Mutants of a minibinder designed against cytokinin riboside 5'-monophosphate phosphoribohydrolase

The target is cytokinin riboside 5'-monophosphate phosphoribohydrolase, with the sequence: MNITVYLGASVGNDPAFLPAVQELGNWIGANGHALVYGGSKSGLMGALADSVLEAGGHVTGVEPSFFIEAEFQHDGIDDLIVTSDMAERKAKMIELGDAFIAFPGGTGTLEEIAEVMSAVSLGHLSSPCILYNLDGYYNDLKALLGHMIDKGLSSPRRQHGIYFADDLREIASIING

The starting minibinder has the sequence: MTKEEERKFKERQAKKLIKFLIKWTKEYNEYKDKNPEKAKRALLDWIYAAEELIDLLEELKKM

Folding the sequences together gives this model.
């Protein structure tokens, strides 16, 4: 299964992030899945890609040409898809994915996973959209999605396929199940 | 790579990102009234490059 993972290049300041992203990468590679990600060698992105590779998994990166020109790309991955801009990069990462995971990240990660959530809500995607809720990182987003239903601006049916997973065991259950 | 080589590499990356930010600022201003779709694409690139530049500068500050 091709798993698109959204995350930032920064390591953040929570010591739990690095071990969690490495465990995720190891699980992807060890279970015969393939990674689709942003293609960077830095921070949590680099750690994720390295962990998948170390576990024998396939890694595809998707980078716009300007990040290649600035030398942000991971040179050790199996495939690097170069797009003309960020708009094409976002579209390509959705196209390639059979499942989508948002690791804890910033507003860019939020924007990316929100686009997937919208596509799921509209029935354009039937793929699982998973928020990795490490230590409750996405609790407020989960509550907001609930408020949308409570106020009649969404429904349980429109949110079918959006999951909040507290740990890798739950992620594996959703992906395999 | 030594710490000094790594610092210089990151400084080069930052300079390249700044050049792109300047480029897209000009493109946005040129096209915002004549080709809004092109201006939106330049703005999206600007945002992602600016976020990366902020992270890079924070790393350089720690070095």
């Amino acid at each position: 299964m091709n798993i698109t993972v959204y995350l930032g290049a920064s390591v953040g300041n929570d010591p739990a992030f690095l071990p969690a992203v490495q465990e995720l990468g190891n699980w992807i590679g060890a279970n015969g899945h393939a990674l689709v990600y942003g293609g960077s060698k830095s921070g949590l992105m680099g750690a994720l890609a390295d962990s998948v590779l170390e576990a024998g998994g396939h890694v595809t990166g998707v980078e716009p040409s300007f990040f290649i020109e600035a030398e942000f790309q991971h040179d050790g991955i199996d495939d690097l898809i170069v797009t003309s801009d960020m708009a094409e990069r976002k579209a390509k990462m959705i196209e390639l994915g059979d499942a989508f995971i948002a690791f804890p990240g910033g507003t860019g990660t939020l924007e990316e996973i929100a686009e997937v959530m919208s596509a799921v809500s509209l029935g354009h995607l039937s793929s699982p959209c998973i928020l990795y809720n490490l230590d409750g990182y996405y609790n407020d987003l989960k509550a907001l999605l609930g408020h949308m239903i409570d106020k009649g601006l969404s429904s349980p049916r429109r949110q079918h396929g959006i999951y909040f997973a507290d740990d890798l065991r739950e992620i594996a259950s959703i992906i395999n199940g | 790579m030594t710490k000094e080589e790594e610092r210089k590499f990151k400084e080069r990356q930052a300079k390249k990102l700044i050049k792109f930010l300047i480029k897209w600022t000009k493109e946005y201003n040129e096209y915002k009234d004549k080709n809004p779709e092109k201006a939106k694409r330049a703005l999206l690139d600007w945002i992602y490059a600016a976020e990366e530049l902020i992270d890079l500068l924070e790393e350089l500050k720690k070095m």

All structures and binding outcomes described here are computed predictions, and none has been tested by experiment.

The Q13T mutation is predicted to weaken binding greatly. In the starting design, Q13 on the binder's first helix hydrogen bonds to the backbone of target A70 and E71 and rests against target F72. With threonine, the binder has no reliable placement on the target. The shorter, branched side chain probably cannot reach the backbone groups that the glutamine amide engages.

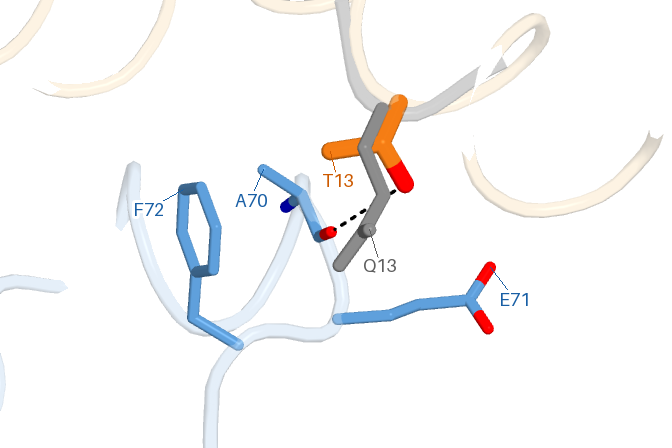
Q13T beside target A70, E71 and F72, with the old side chain in gray, the new one in orange and target residues in blue. Throughout, dashed lines are the polar contacts of just the one model drawn; the description keeps to bonds found in a majority of the models.

Y48F, on the second helix, leaves predicted binding essentially unchanged. The tyrosine lies against target M86 and hydrogen bonds to target E111. Phenylalanine keeps the M86 contact but lacks the hydroxyl, which suggests that the hydrogen bond contributes little. The starting design remains the running best.

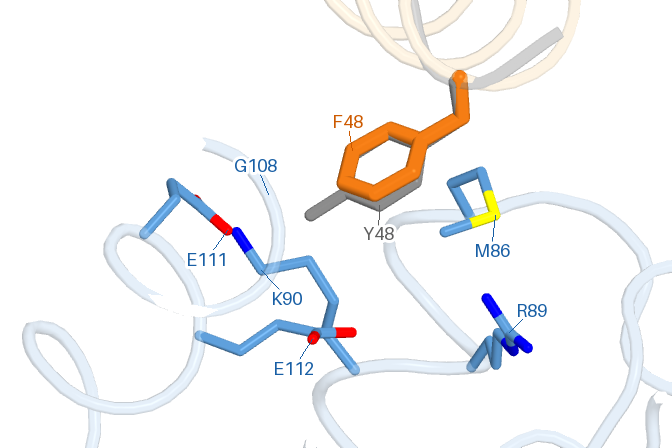
Y48F with target M86, R89, K90, G108, E111 and E112.

The double mutant D45N/Y48F is predicted to bind about as well as the running best. Binder D45, on the second helix, touches target F66 and hydrogen bonds to the backbone of target M86, but also sits against the like-charged target D85. Asparagine preserves the F66 contact and the hydrogen bond without the charge. Binder F48 meets target M86 and E112, and binder L44 gains a contact with target K90. Relieving the apparent repulsion brings no evident benefit, and neither mutation is kept.

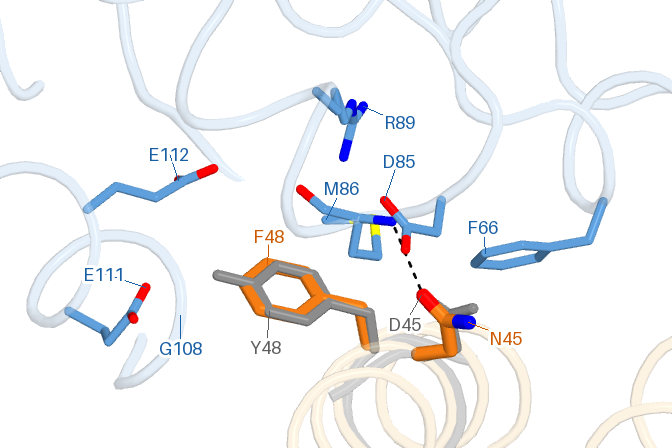
D45N/Y48F with target F66, D85, M86, R89, G108, E111 and E112.

K16F is predicted to weaken binding severely. From the first helix, binder K16 forms a salt bridge with target E71, hydrogen bonds to the backbone of target E69 and leans on target A70. Phenylalanine retains only the A70 contact. An aromatic ring appears to be a poor substitute for a charged hydrogen bond donor along this acidic stretch.

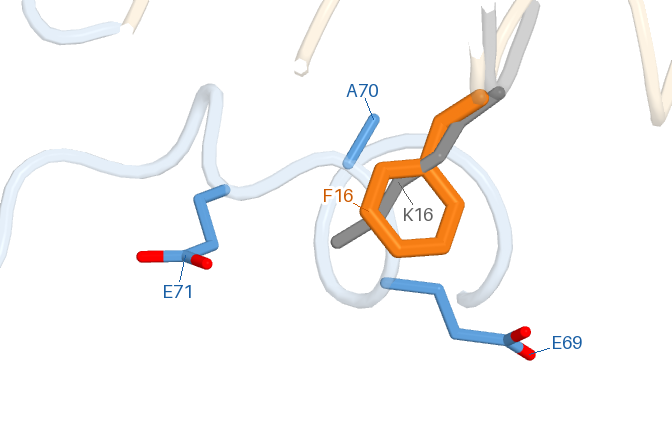
K16F with target E69, A70 and E71.

W24F, further along the first helix, is predicted to strengthen binding. Both tryptophan and phenylalanine sit against target F66, so the contacts at this position do not explain the gain, although the smaller ring may fit more comfortably. This mutant becomes the running best, and W24F is carried forward.

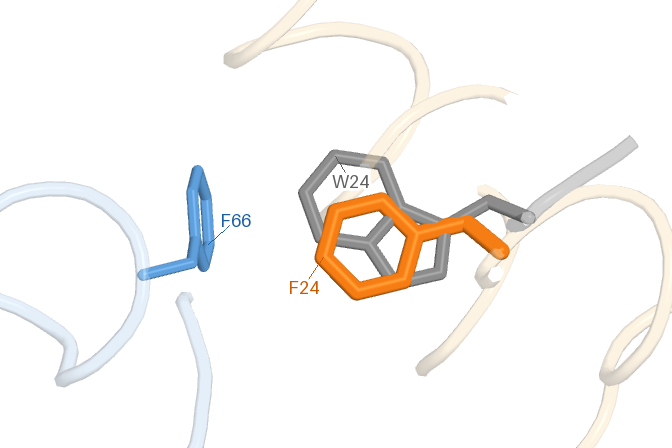
W24F with target F66.

On this background, Q13V is predicted to weaken binding sharply. Valine still touches target F72, but its side chain cannot hydrogen bond to the backbone of target A70 and E71. Elsewhere, binder R12 gains a salt bridge with target E71 and binder R41 settles against target D85, without making up the loss. Hydrogen bonding therefore seems to be the more important role of the glutamine.

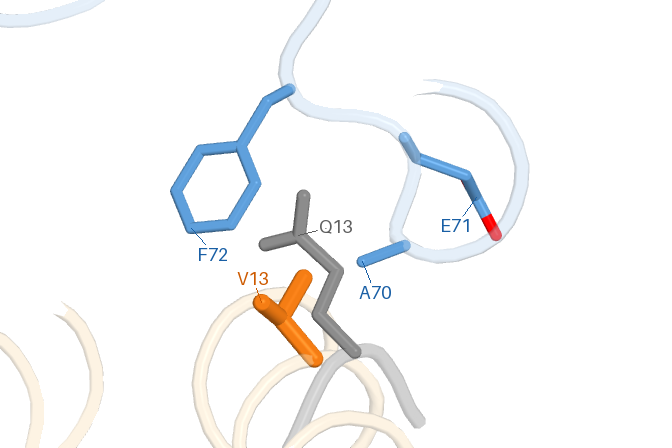
Q13V with target A70, E71 and F72.

Together, the second-helix mutations L44W/Y48K are predicted to weaken binding. In the running best, binder L44 fits against target M86, A87 and K90, whereas tryptophan only grazes M86. Lysine at position 48 keeps the contact with target M86, which is all that the tyrosine makes in this background. The lost packing suggests that the bulky indole fits poorly, but neither mutation is tested alone.

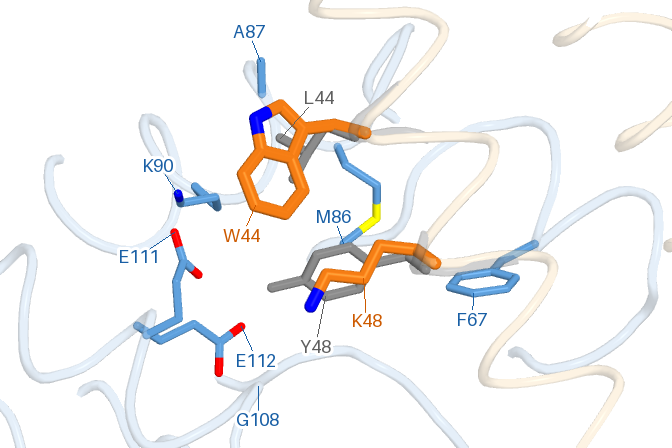
L44W/Y48K with target F67, M86, A87, K90, G108, E111 and E112.

K16D is also predicted to weaken binding. Aspartate stays in touch with target A70 but loses the salt bridge to target E71 and the hydrogen bond to the backbone of target E69. Uncharged phenylalanine loses the same interactions, so the missing lysine amine accounts for both mutants better than charge repulsion alone would.

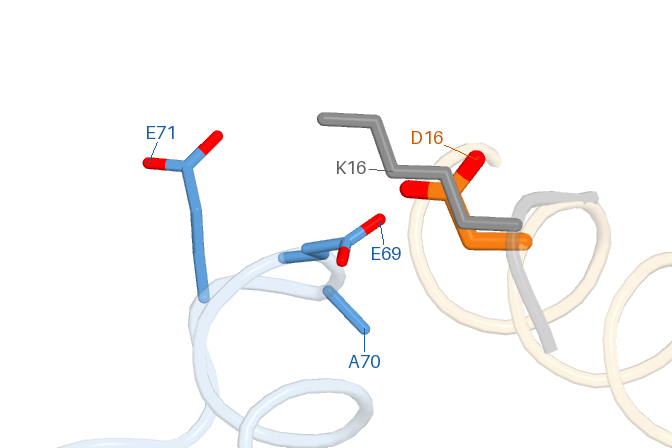
K16D with target E69, A70 and E71.

For Q13M/D45K, the prediction is much weaker binding. The mutations replace binder Q13, which hydrogen bonds to the backbone of target A70 and E71, and binder D45, which does so at target M86. No dependable complex emerges. Lysine might be expected to complement target D85, but its effect cannot be separated from that of losing the glutamine amide.

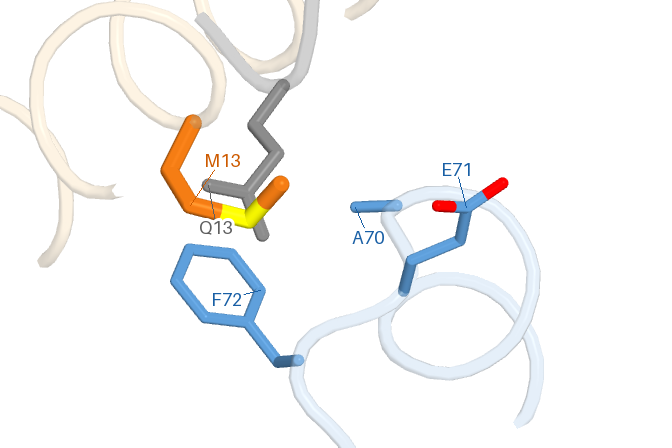
Q13M with target A70, E71 and F72.

Q13M/D45R is likewise predicted to weaken binding greatly. The same backbone-binding side chains are removed, and the binder's position is again too uncertain for new contacts to be assigned. Because this mutant and the preceding one share Q13M, they do not establish whether a positive charge at binder position 45 is harmful by itself.

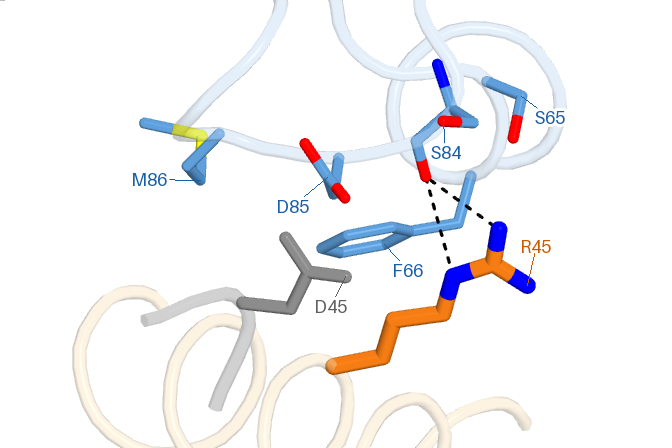
D45R with target S65, F66, S84, D85 and M86.

A large weakening of binding is predicted for D45E/Y48L. In the running best, binder D45 and Y48 both engage target M86, the former through a backbone hydrogen bond and the latter by packing. The mutant cannot be placed with confidence. The extra methylene of glutamate may spoil the hydrogen bond geometry near target F66 and D85, although a contribution from the leucine cannot be excluded.

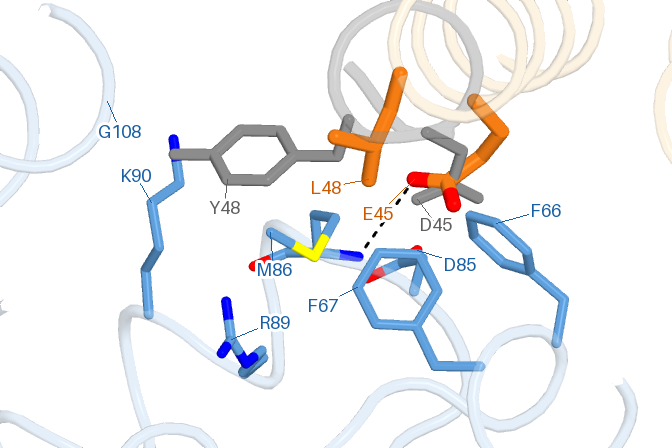
D45E/Y48L with target F66, F67, D85, M86, R89, K90 and G108.

Q13W/L44V, which alters both helices, is predicted to weaken binding drastically. There is no trustworthy model of its contacts. Tryptophan is unlikely to reproduce the glutamine's bonds to target A70 and E71, and valine may be too short to match the leucine's packing on target M86, A87 and K90. Either change, or both, could be responsible.

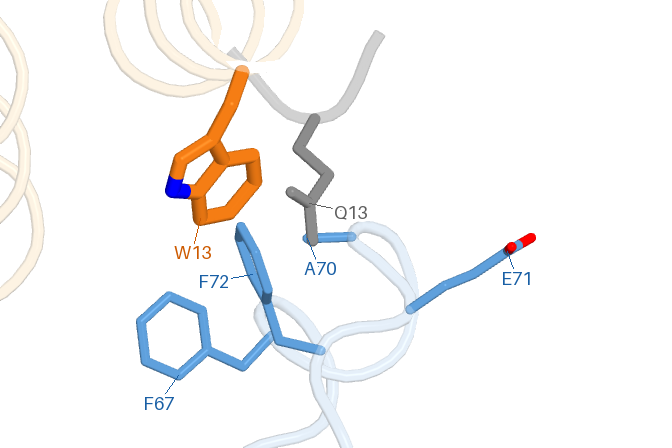
Q13W with target F67, A70, E71 and F72.

The single mutation Q13F is predicted to weaken binding by a wide margin. A phenyl ring could in principle pack against target F72, but it offers no hydrogen bond to the backbone of target A70 or E71, and no well-defined binding mode results. Added hydrophobic surface apparently cannot stand in for the amide.

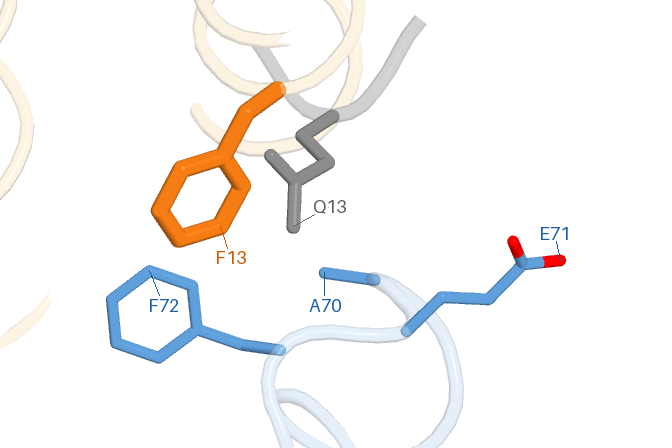
Q13F with target A70, E71 and F72.

With Q13Y/A49I, predicted binding is again far weaker. Binder A49, on the second helix, lies against target F66, where isoleucine could cause crowding, but the complex is too uncertain to show this. Losing the glutamine's bonds to target A70 and E71 could suffice, given the single mutants at that position, so the effect of A49I remains open.

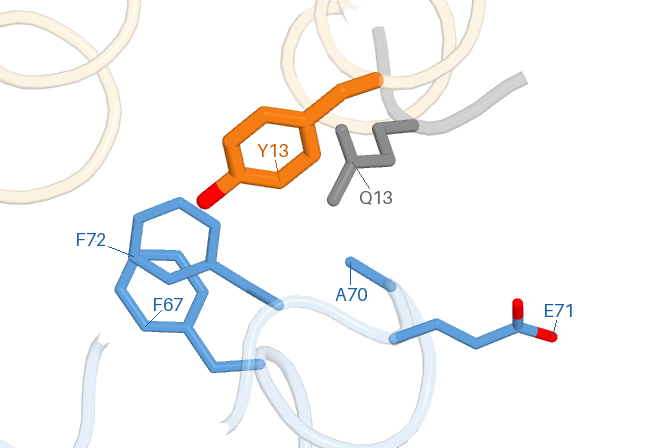
Q13Y with target F67, A70, E71 and F72.

D45G is predicted to weaken binding greatly. Glycine loses the hydrogen bond to the backbone of target M86 and makes only glancing contact with that residue and target F66. The like-charge pairing with target D85 disappears and binder R41 now packs against D85, but this does not compensate. Position 45 seems to need a side chain that both packs and hydrogen bonds, and glycine may also destabilize the helix.

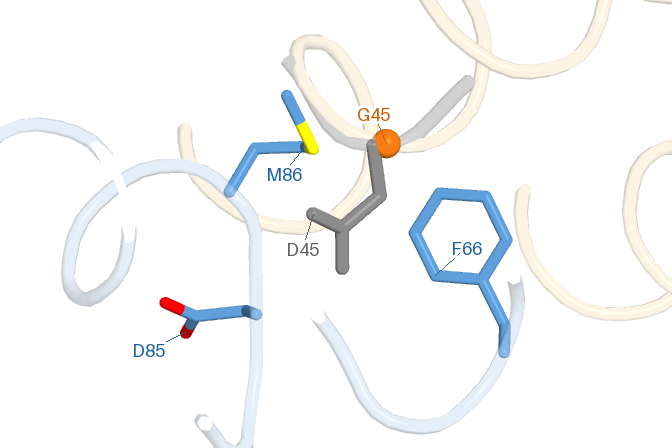
D45G with target F66, D85 and M86.

E52A/E59D, on the second helix, is predicted to strengthen binding. Alanine at position 52 keeps the glutamate's contacts with target F67 and F72, while position 59 has no lasting contact with the target before or after. Binder L56 now reaches target F72, and binder R12 forms a salt bridge with target E71. Removing a carboxylate from beside the aromatic rings plausibly lets the helix sit more snugly, although neither mutation is isolated. Both join W24F in the new running best.

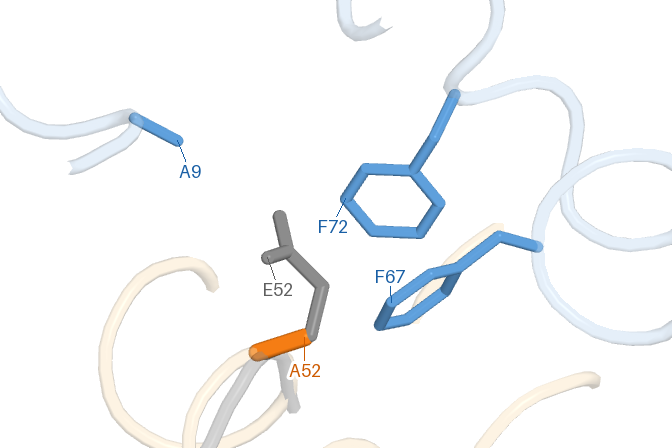
E52A with target A9, F67 and F72.

Relative to that design, D45N/Y48S is predicted neither to strengthen nor to weaken binding appreciably. Asparagine maintains the contacts with target F66 and D85 and the hydrogen bond to the backbone of target M86. Serine touches target F67 and M86 but lacks the hydrogen bond to target E111 that the tyrosine makes in this running best. Binder L44 also loses its contact with target M86. An aromatic ring at position 48 thus appears dispensable, at least alongside D45N. The mutations are not kept.

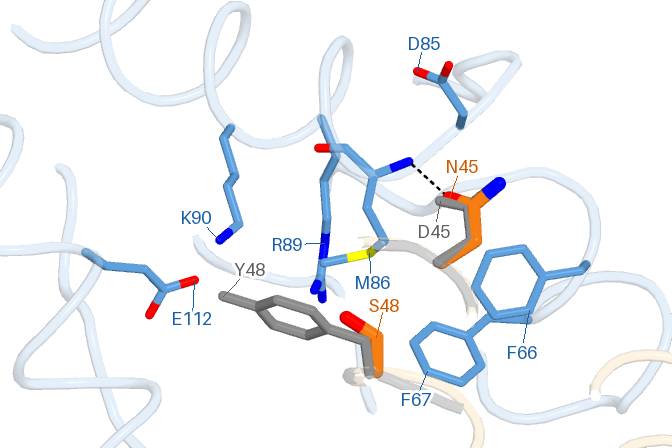
D45N/Y48S with target F66, F67, D85, M86, R89, K90 and E112.

The best design overall is W24F/E52A/E59D, which has a confidently modelled interface and is predicted to bind far more strongly than the starting design. Its sequence is: MTKEEERKFKERQAKKLIKFLIKFTKEYNEYKDKNPEKAKRALLDWIYAAEALIDLLEDLKKM

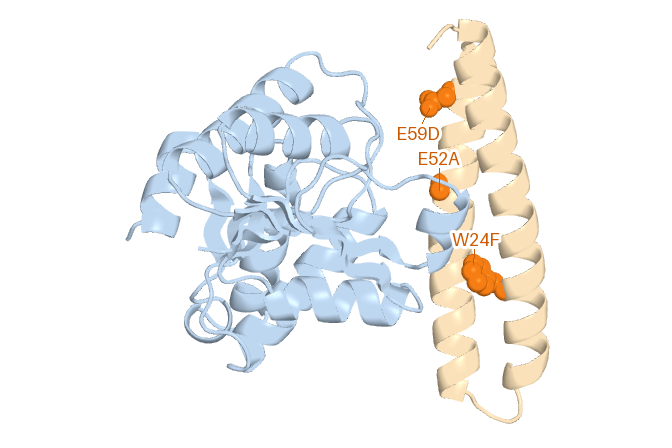
The final complex, with the target in pale blue, the binder in pale orange and the side chains changed by W24F/E52A/E59D as orange spheres.

The predictions favor a binder that hydrogen bonds to the target's backbone from both helices. On the first helix, this means glutamine at position 13, facing target A70 and E71, and lysine at position 16, which engages the backbone of target E69 and, like binder R12, pairs with target E71. On the second, position 45 suits a short polar side chain, aspartate or asparagine, directed at the backbone of target M86. Nearby, the best design retains binder R41 opposite target D85 and binder L44 against target M86, A87 and K90.

Around target F66, F67 and F72, the predictions favor nonpolar side chains, supplied by binder L17, F20, F24, A52 and L56. Phenylalanine is preferred to tryptophan at position 24, and alanine to glutamate at position 52, at least together with E59D. Binder position 48 is more permissive, accepting phenylalanine or, with D45N, serine. The changes to avoid are replacing binder Q13 or K16 and reducing position 45 to glycine. Longer charged residues at position 45 and tryptophan or valine at position 44 are also suspect, although the evidence against them comes only from double mutants.